# Design review: a minibinder against CutA

A leucine near the end of a helix stood out at the site, a hydrophobic knob with charged side chains and a loop nearby. It belonged to the target, the divalent-cation tolerance protein CutA from Candidatus Woesearchaeota. All structures and binding outcomes here were computed by a prediction model, and none was measured.

Target sequence: MLALYIPCKDKEEAQRISMDLLKKKLIACSNIIPATSIYLWEGKIEESDEQIIIAKTLKEKYDAIEKEVALLHSYDCPCITALKIEKINKKYLDWLKKTIGD

Starting binder, 80 residues: NPGNERRLREMLRIMRRGAREIRAARSEEEARALLIRYLAQISALAETSEDRRNAAEARRGLKEAYGEHLDRQLAEWLNQ

The binder's second and third helices met that leucine, target Leu71. Every substitution below was made in the binder.

## Step 1: E28A and L74Y

Binder Glu28, in helix 2, paired with target Lys24 but lay near the target's acidic Asp20 and Glu68. Binder Leu74, in helix 3, rested on target Met19. The thing to know about these substitutions is that they strengthened the predicted interaction, and both were kept. Ala28 made no lasting contact, while Tyr74 stayed on Met19. Binder Trp77 joined it there, and the backbone of binder Gly67 hydrogen-bonded to target Arg16. Reduced repulsion, broader packing or both may have helped.

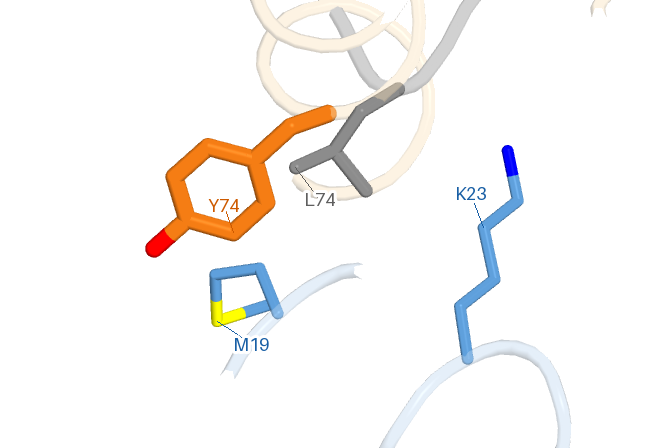
L74Y beside target Met19 and Lys23, with the old side chain gray, the new one orange and target residues blue. Only one of the repeated predictions is pictured each time, with dashes for its possible hydrogen bonds; the text counts only contacts that most of the models share.

## Step 2: A56V and L78W

In binder helix 3, Ala56 grazed target Asp76 and Leu78 had no regular partner. Introduced into the running best, the pair produced a gain in predicted binding and was carried forward. Val56 settled against Asp76, while Trp78 found no stable contact at this stage. Valine's extra bulk plausibly filled a gap, though it was not tested alone.

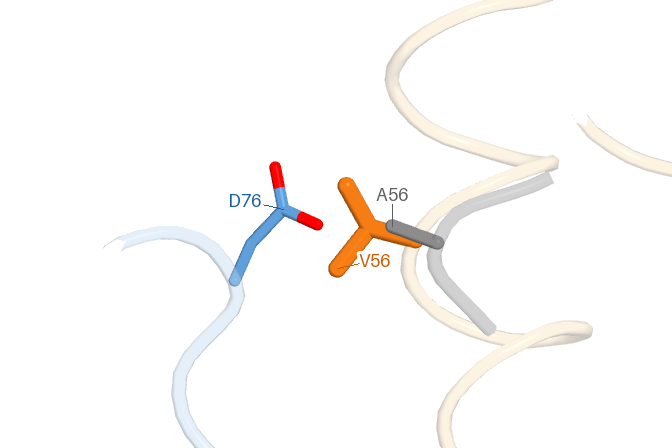
A56V beside target Asp76.

## Step 3: D71R and Y74F

Binder Asp71 formed a salt bridge with target Arg16 close to target Glu12, and binder Tyr74 lay on target Met19. The effect on predicted binding, judged against the running best, was a reduction, so neither substitution stayed. Arg71 paired with Glu12 but brought positive charge near Arg16, while Phe74 touched Arg16 and Met19. The charge reversal or the missing hydroxyl could have been responsible.

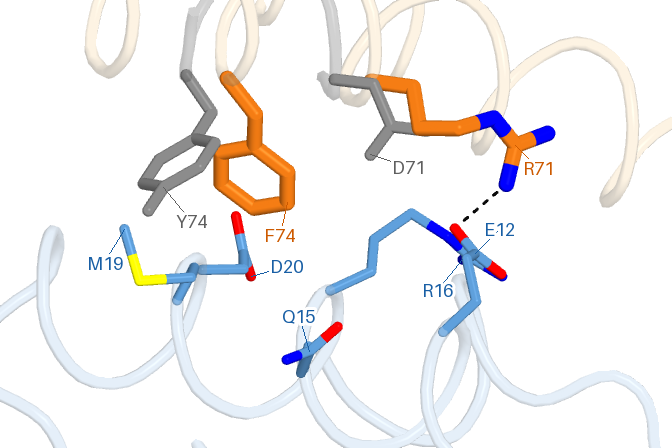
Y74F and D71R with target Glu12, Gln15, Arg16, Met19 and Asp20.

## Step 4: R32K, L35A, R59I and R60M

Binder Arg32 paired with target Glu68 and, like binder Leu35, leaned on target Leu71. Binder Arg59 and Arg60 held the target's loop at Asp76 and the Ser74 backbone, respectively. This set greatly weakened the predicted interaction and was dropped. The variant could not be placed reliably, so its contacts were unknown. Removing both polar links to the loop was one plausible cause.

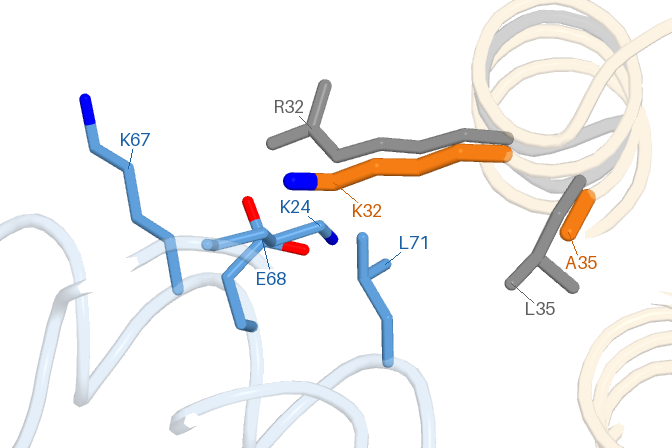
R32K and L35A laid onto the earlier design's pose, near target Lys24, Lys67, Glu68 and Leu71.

## Step 5: R32H, R59N, L70D and D71E

Binder Arg32, Arg59 and Asp71 bridged to target Glu68, Asp76 and Arg16, respectively, and binder Leu70 lay against target Asp20 and Leu72. Introduced together, the substitutions produced a large loss in predicted binding and were discarded. No dependable arrangement emerged. Removing two positive charges while placing an acid near Asp20 probably suited this surface poorly.

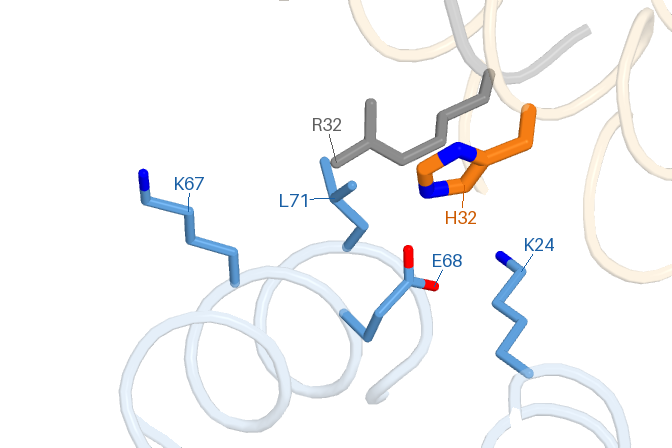
R32H with target Lys24, Lys67, Glu68 and Leu71.

## Step 6: R32H and R59K

This pair replaced only the binder arginines that faced target Glu68 and Asp76. Its effect on computed binding was a steep reduction, and the running best stood. The complex was too uncertain to interpret. Lysine retained the charge at binder position 59, so either arginine's shape mattered there or the shorter, mostly neutral histidine could not stand in at 32.

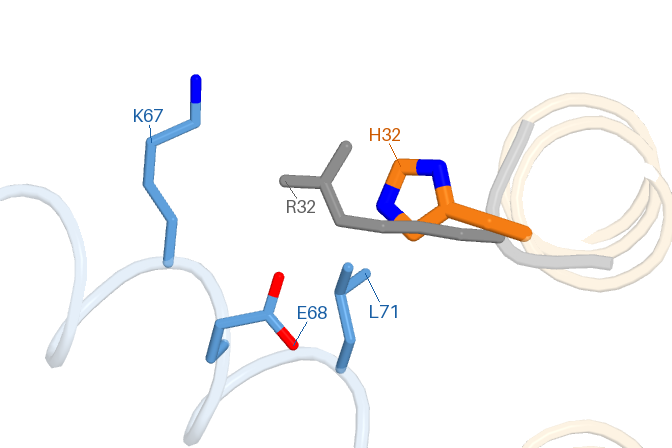
R32H with target Lys67, Glu68 and Leu71.

## Step 7: L35I and Y66V

Binder Leu35 touched target Leu71, and binder Tyr66 covered target Leu71 and Leu72. The point to note is that the pair sharply weakened the modelled interaction and was not kept. No trustworthy pose resulted. Valine was probably too short to replace the ring, and both new side chains were beta-branched, a shape that helices tend to disfavor.

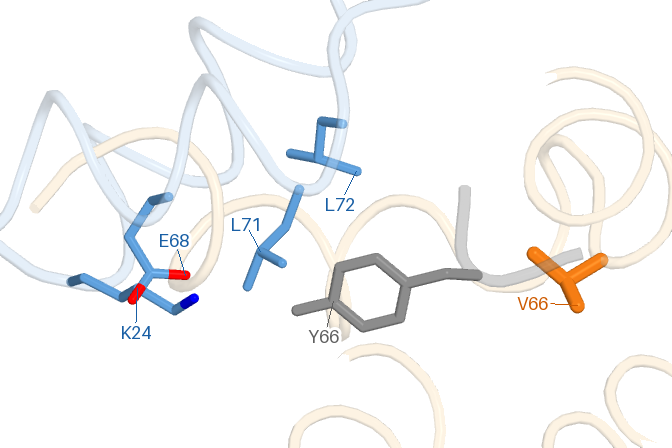
Y66V laid onto the earlier design's pose, near target Lys24, Glu68, Leu71 and Leu72.

## Step 8: I36Y and L70E

Binder Ile36 sat against target Leu71, and binder Leu70 against target Asp20 and Leu72. Placed in the running best, these substitutions produced a heavy loss in predicted binding and were rejected. The binder's position became uncertain. As in step 5, an acid at binder position 70 may have repelled Asp20, though the bulky tyrosine could also have crowded Leu71.

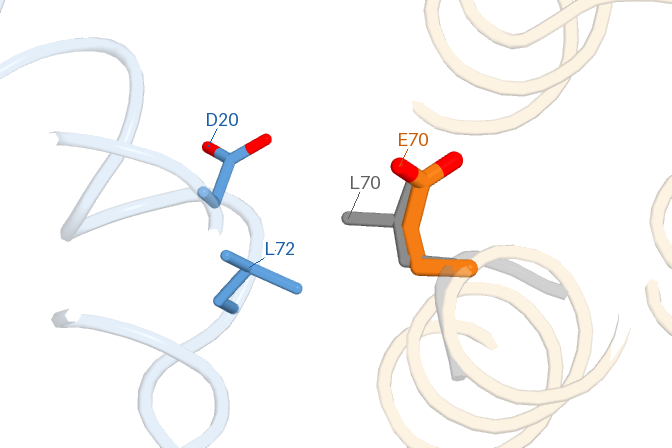
L70E laid onto the earlier design's pose, near target Asp20 and Leu72.

## Step 9: M15L, A19S, L35A and I42V

Of these residues in binder helices 1 and 2, only Leu35 consistently touched the target, at Leu71. The effect on predicted binding was an improvement, and all four substitutions entered the running best. None of the new residues held a target contact, so the interface did not explain the gain. Binder Leu35 was evidently dispensable here, which made L35A a less likely culprit in step 4.

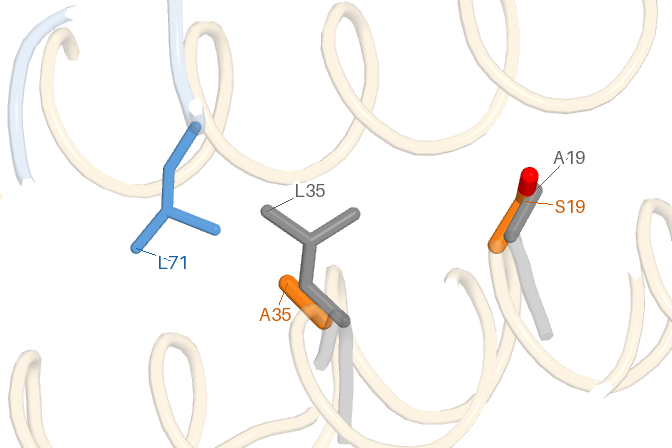
L35A and A19S, with target Leu71.

## Step 10: R32K, L39I, R59Q and Y74H

Binder Arg32 and Arg59 bridged to target Glu68 and Asp76, and binder Leu39 brushed target Leu71. Binder Tyr74 now lay across target Met19, Asp20 and Lys23, hydrogen-bonding to Asp20. The set severely weakened the predicted interaction and was left behind.

Lys32 kept its salt bridge and Ile39 its light touch, but Gln59 let go of Asp76, as did binder Val56. His74 packed without the hydrogen bond. Binder Lys63 lost its bond to target His73 and binder Trp77 left Lys23, although binder Tyr66 gained a bond to target Lys24. A looser hold on the loop likely contributed.

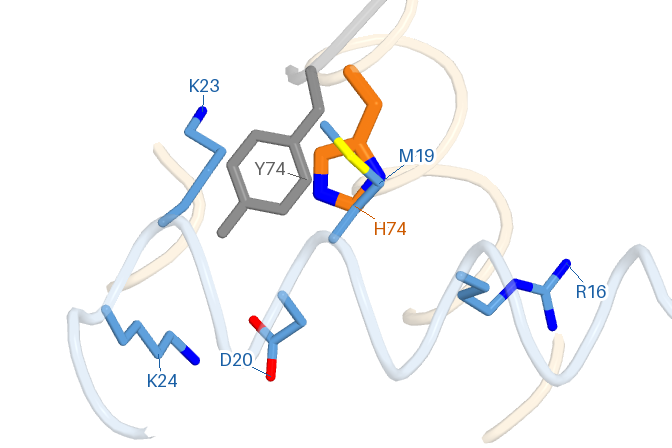
Y74H with target Arg16, Met19, Asp20, Lys23 and Lys24.

## Step 11: E64F and Y66L

Binder Glu64 paired with target Arg16, while binder Tyr66 covered target Leu71 and Leu72. Introduced into the running best, the pair produced a large loss in computed binding and was dropped. Phe64 found no partner, though Leu66 still reached both leucines. Binder Arg60 lost its bond to target Ser74, and binder Leu70 slipped off target Asp20. The missing salt bridge or the smaller side chain at 66 may have shifted helix 3.

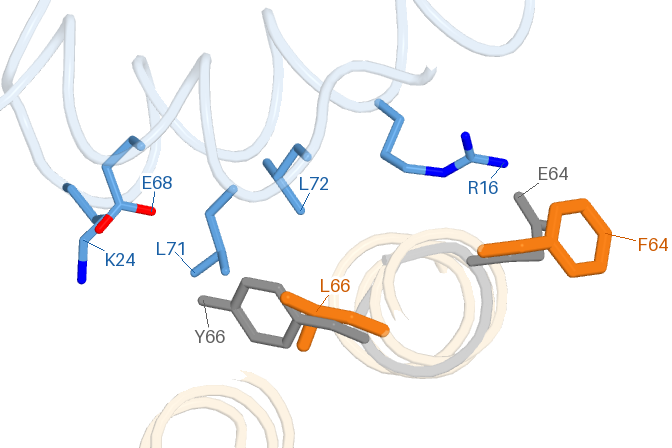
Y66L and E64F with target Arg16, Lys24, Glu68, Leu71 and Leu72.

## Step 12: S43T and E50Q

Neither binder Ser43, in helix 2, nor Glu50, in helix 3, engaged the target. Judged against the running best, the effect on predicted binding was roughly neutral, and the pair was not adopted. Both new residues stayed out of contact. Binder Tyr66 gained a hydrogen bond to target Lys24, with no evident benefit.

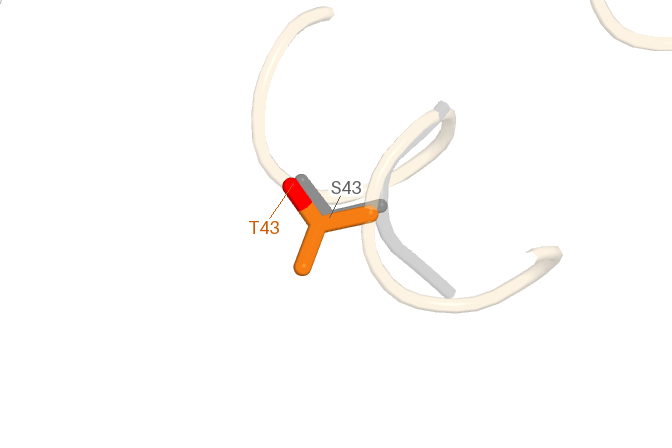
S43T, with no target residue near enough to draw.

## Step 13: R60Q and K63A

Binder Arg60 bonded to the backbone of target Ser74. Binder Lys63 bonded to the backbone of target Ala70 and His73 while lying against target Leu71. The thing to know is that these substitutions greatly weakened the predicted interaction and were discarded. Gln60 preserved its bond, but Ala63 merely touched target Leu72. That pointed toward the lysine, whose positive tip would suit the free carbonyls at a helix end.

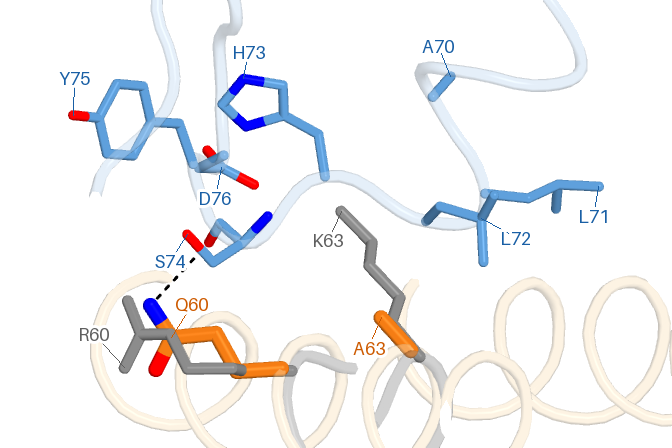
K63A and R60Q with target residues Ala70 through Asp76.

## Step 14: R60S and D71N

Binder Arg60 reached the backbone of target Ser74, and binder Asp71 paired with target Arg16. In the running best, the pair produced a loss in predicted binding and was not retained. Ser60 made no lasting contact, and Asn71 held Arg16 by a hydrogen bond instead of a salt bridge. Shorter reach, lost charge or both could account for the result.

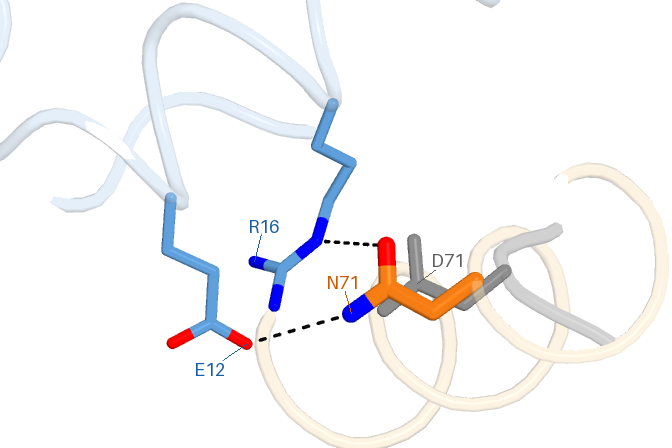
D71N with target Glu12 and Arg16.

## Step 15: S43T and S49E

Binder Ser43 and Ser49 had no persistent target partners. The effect of replacing them on modelled binding was about neutral, leaving the running best unchanged. Thr43 and Glu49 also stayed off the interface, which probably explained the lack of response.

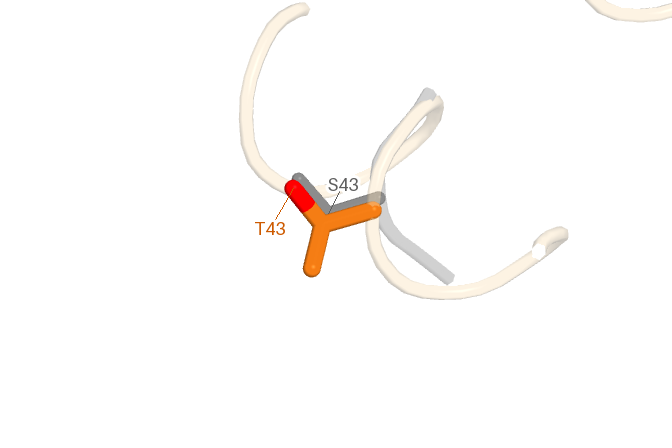
S43T, with no target residue within drawing range.

## Step 16: H69F and Q73A

Binder His69 and Gln73 lay in helix 3 without a steady hold on the target. These substitutions strengthened the predicted interaction and were kept. Neither Phe69 nor Ala73 gained a target partner, so contacts offered no explanation. Alanine's preference for helices might have steadied this segment.

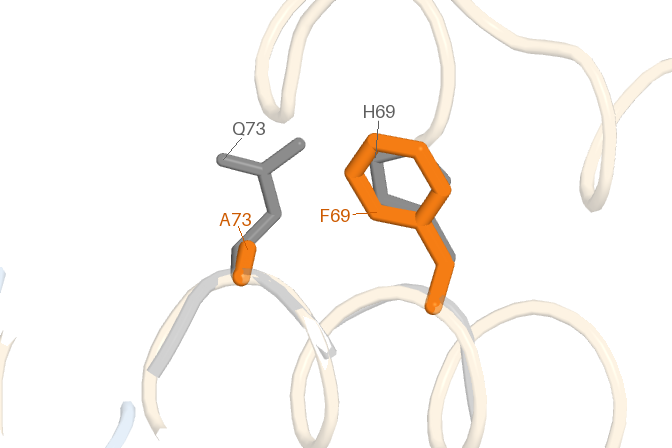
H69F and Q73A, with no target residue close enough to show.

## Step 17: Y66I and Y74K

Binder Tyr66 covered target Leu71 and Leu72, and binder Tyr74 spanned target Met19, Asp20 and Lys23. Introduced into the running best, the pair produced a large loss in predicted binding and was rejected. No reliable complex was obtained. Losing both rings probably reduced packing, and the new lysine may have been repelled by target Lys23.

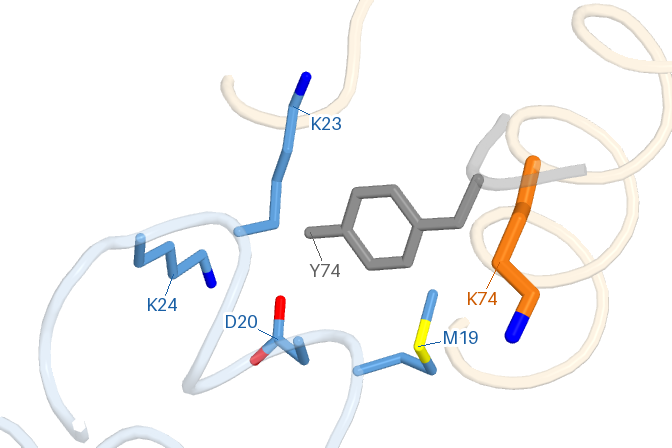
Y74K laid onto the earlier design's pose, near target Met19, Asp20, Lys23 and Lys24.

## The final design and what the target wants

The overall best came from step 16 and carried M15L, A19S, E28A, L35A, I42V, A56V, H69F, Q73A, L74Y and L78W. Its predicted binding was far better than the starting design's, and its interface was modelled with confidence.

Final sequence: NPGNERRLREMLRILRRGSREIRAARSAEEARALAIRYLAQVSALAETSEDRRNAVEARRGLKEAYGEFLDRAYAEWWNQ

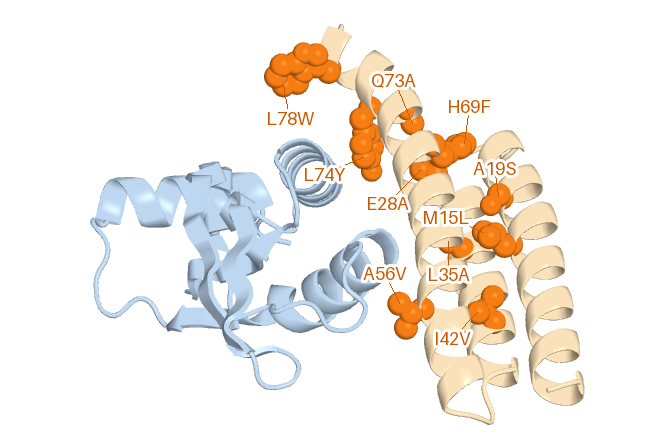
The final complex, with the target pale blue, the binder pale orange and side chains that differ from the start as orange spheres.

The predictions favored hydrophobic packing along helix 3, supported by helix 2. Binder Ile36, Tyr66 and Leu70 covered the target's Leu71 and Leu72 patch, while binder Tyr74, Trp77 and Trp78 gathered on target Met19, with Tyr74 also bonding to target Asp20.

Around that packing, they favored matched charges: arginines at binder positions 32 and 59 for target Glu68 and Asp76, and acids at binder positions 64 and 71 for target Arg16. Long hydrogen-bond donors, binder Arg60 and Lys63, suited the target backbone in and beside the loop, with binder Val56 against Asp76.

The predictions disfavored variants with an acid at binder position 70, a smaller aliphatic residue at 66, alanine at 63, or replacements for the salt-bridging residues above. Substitutions always came in groups, so each positional preference remained an inference.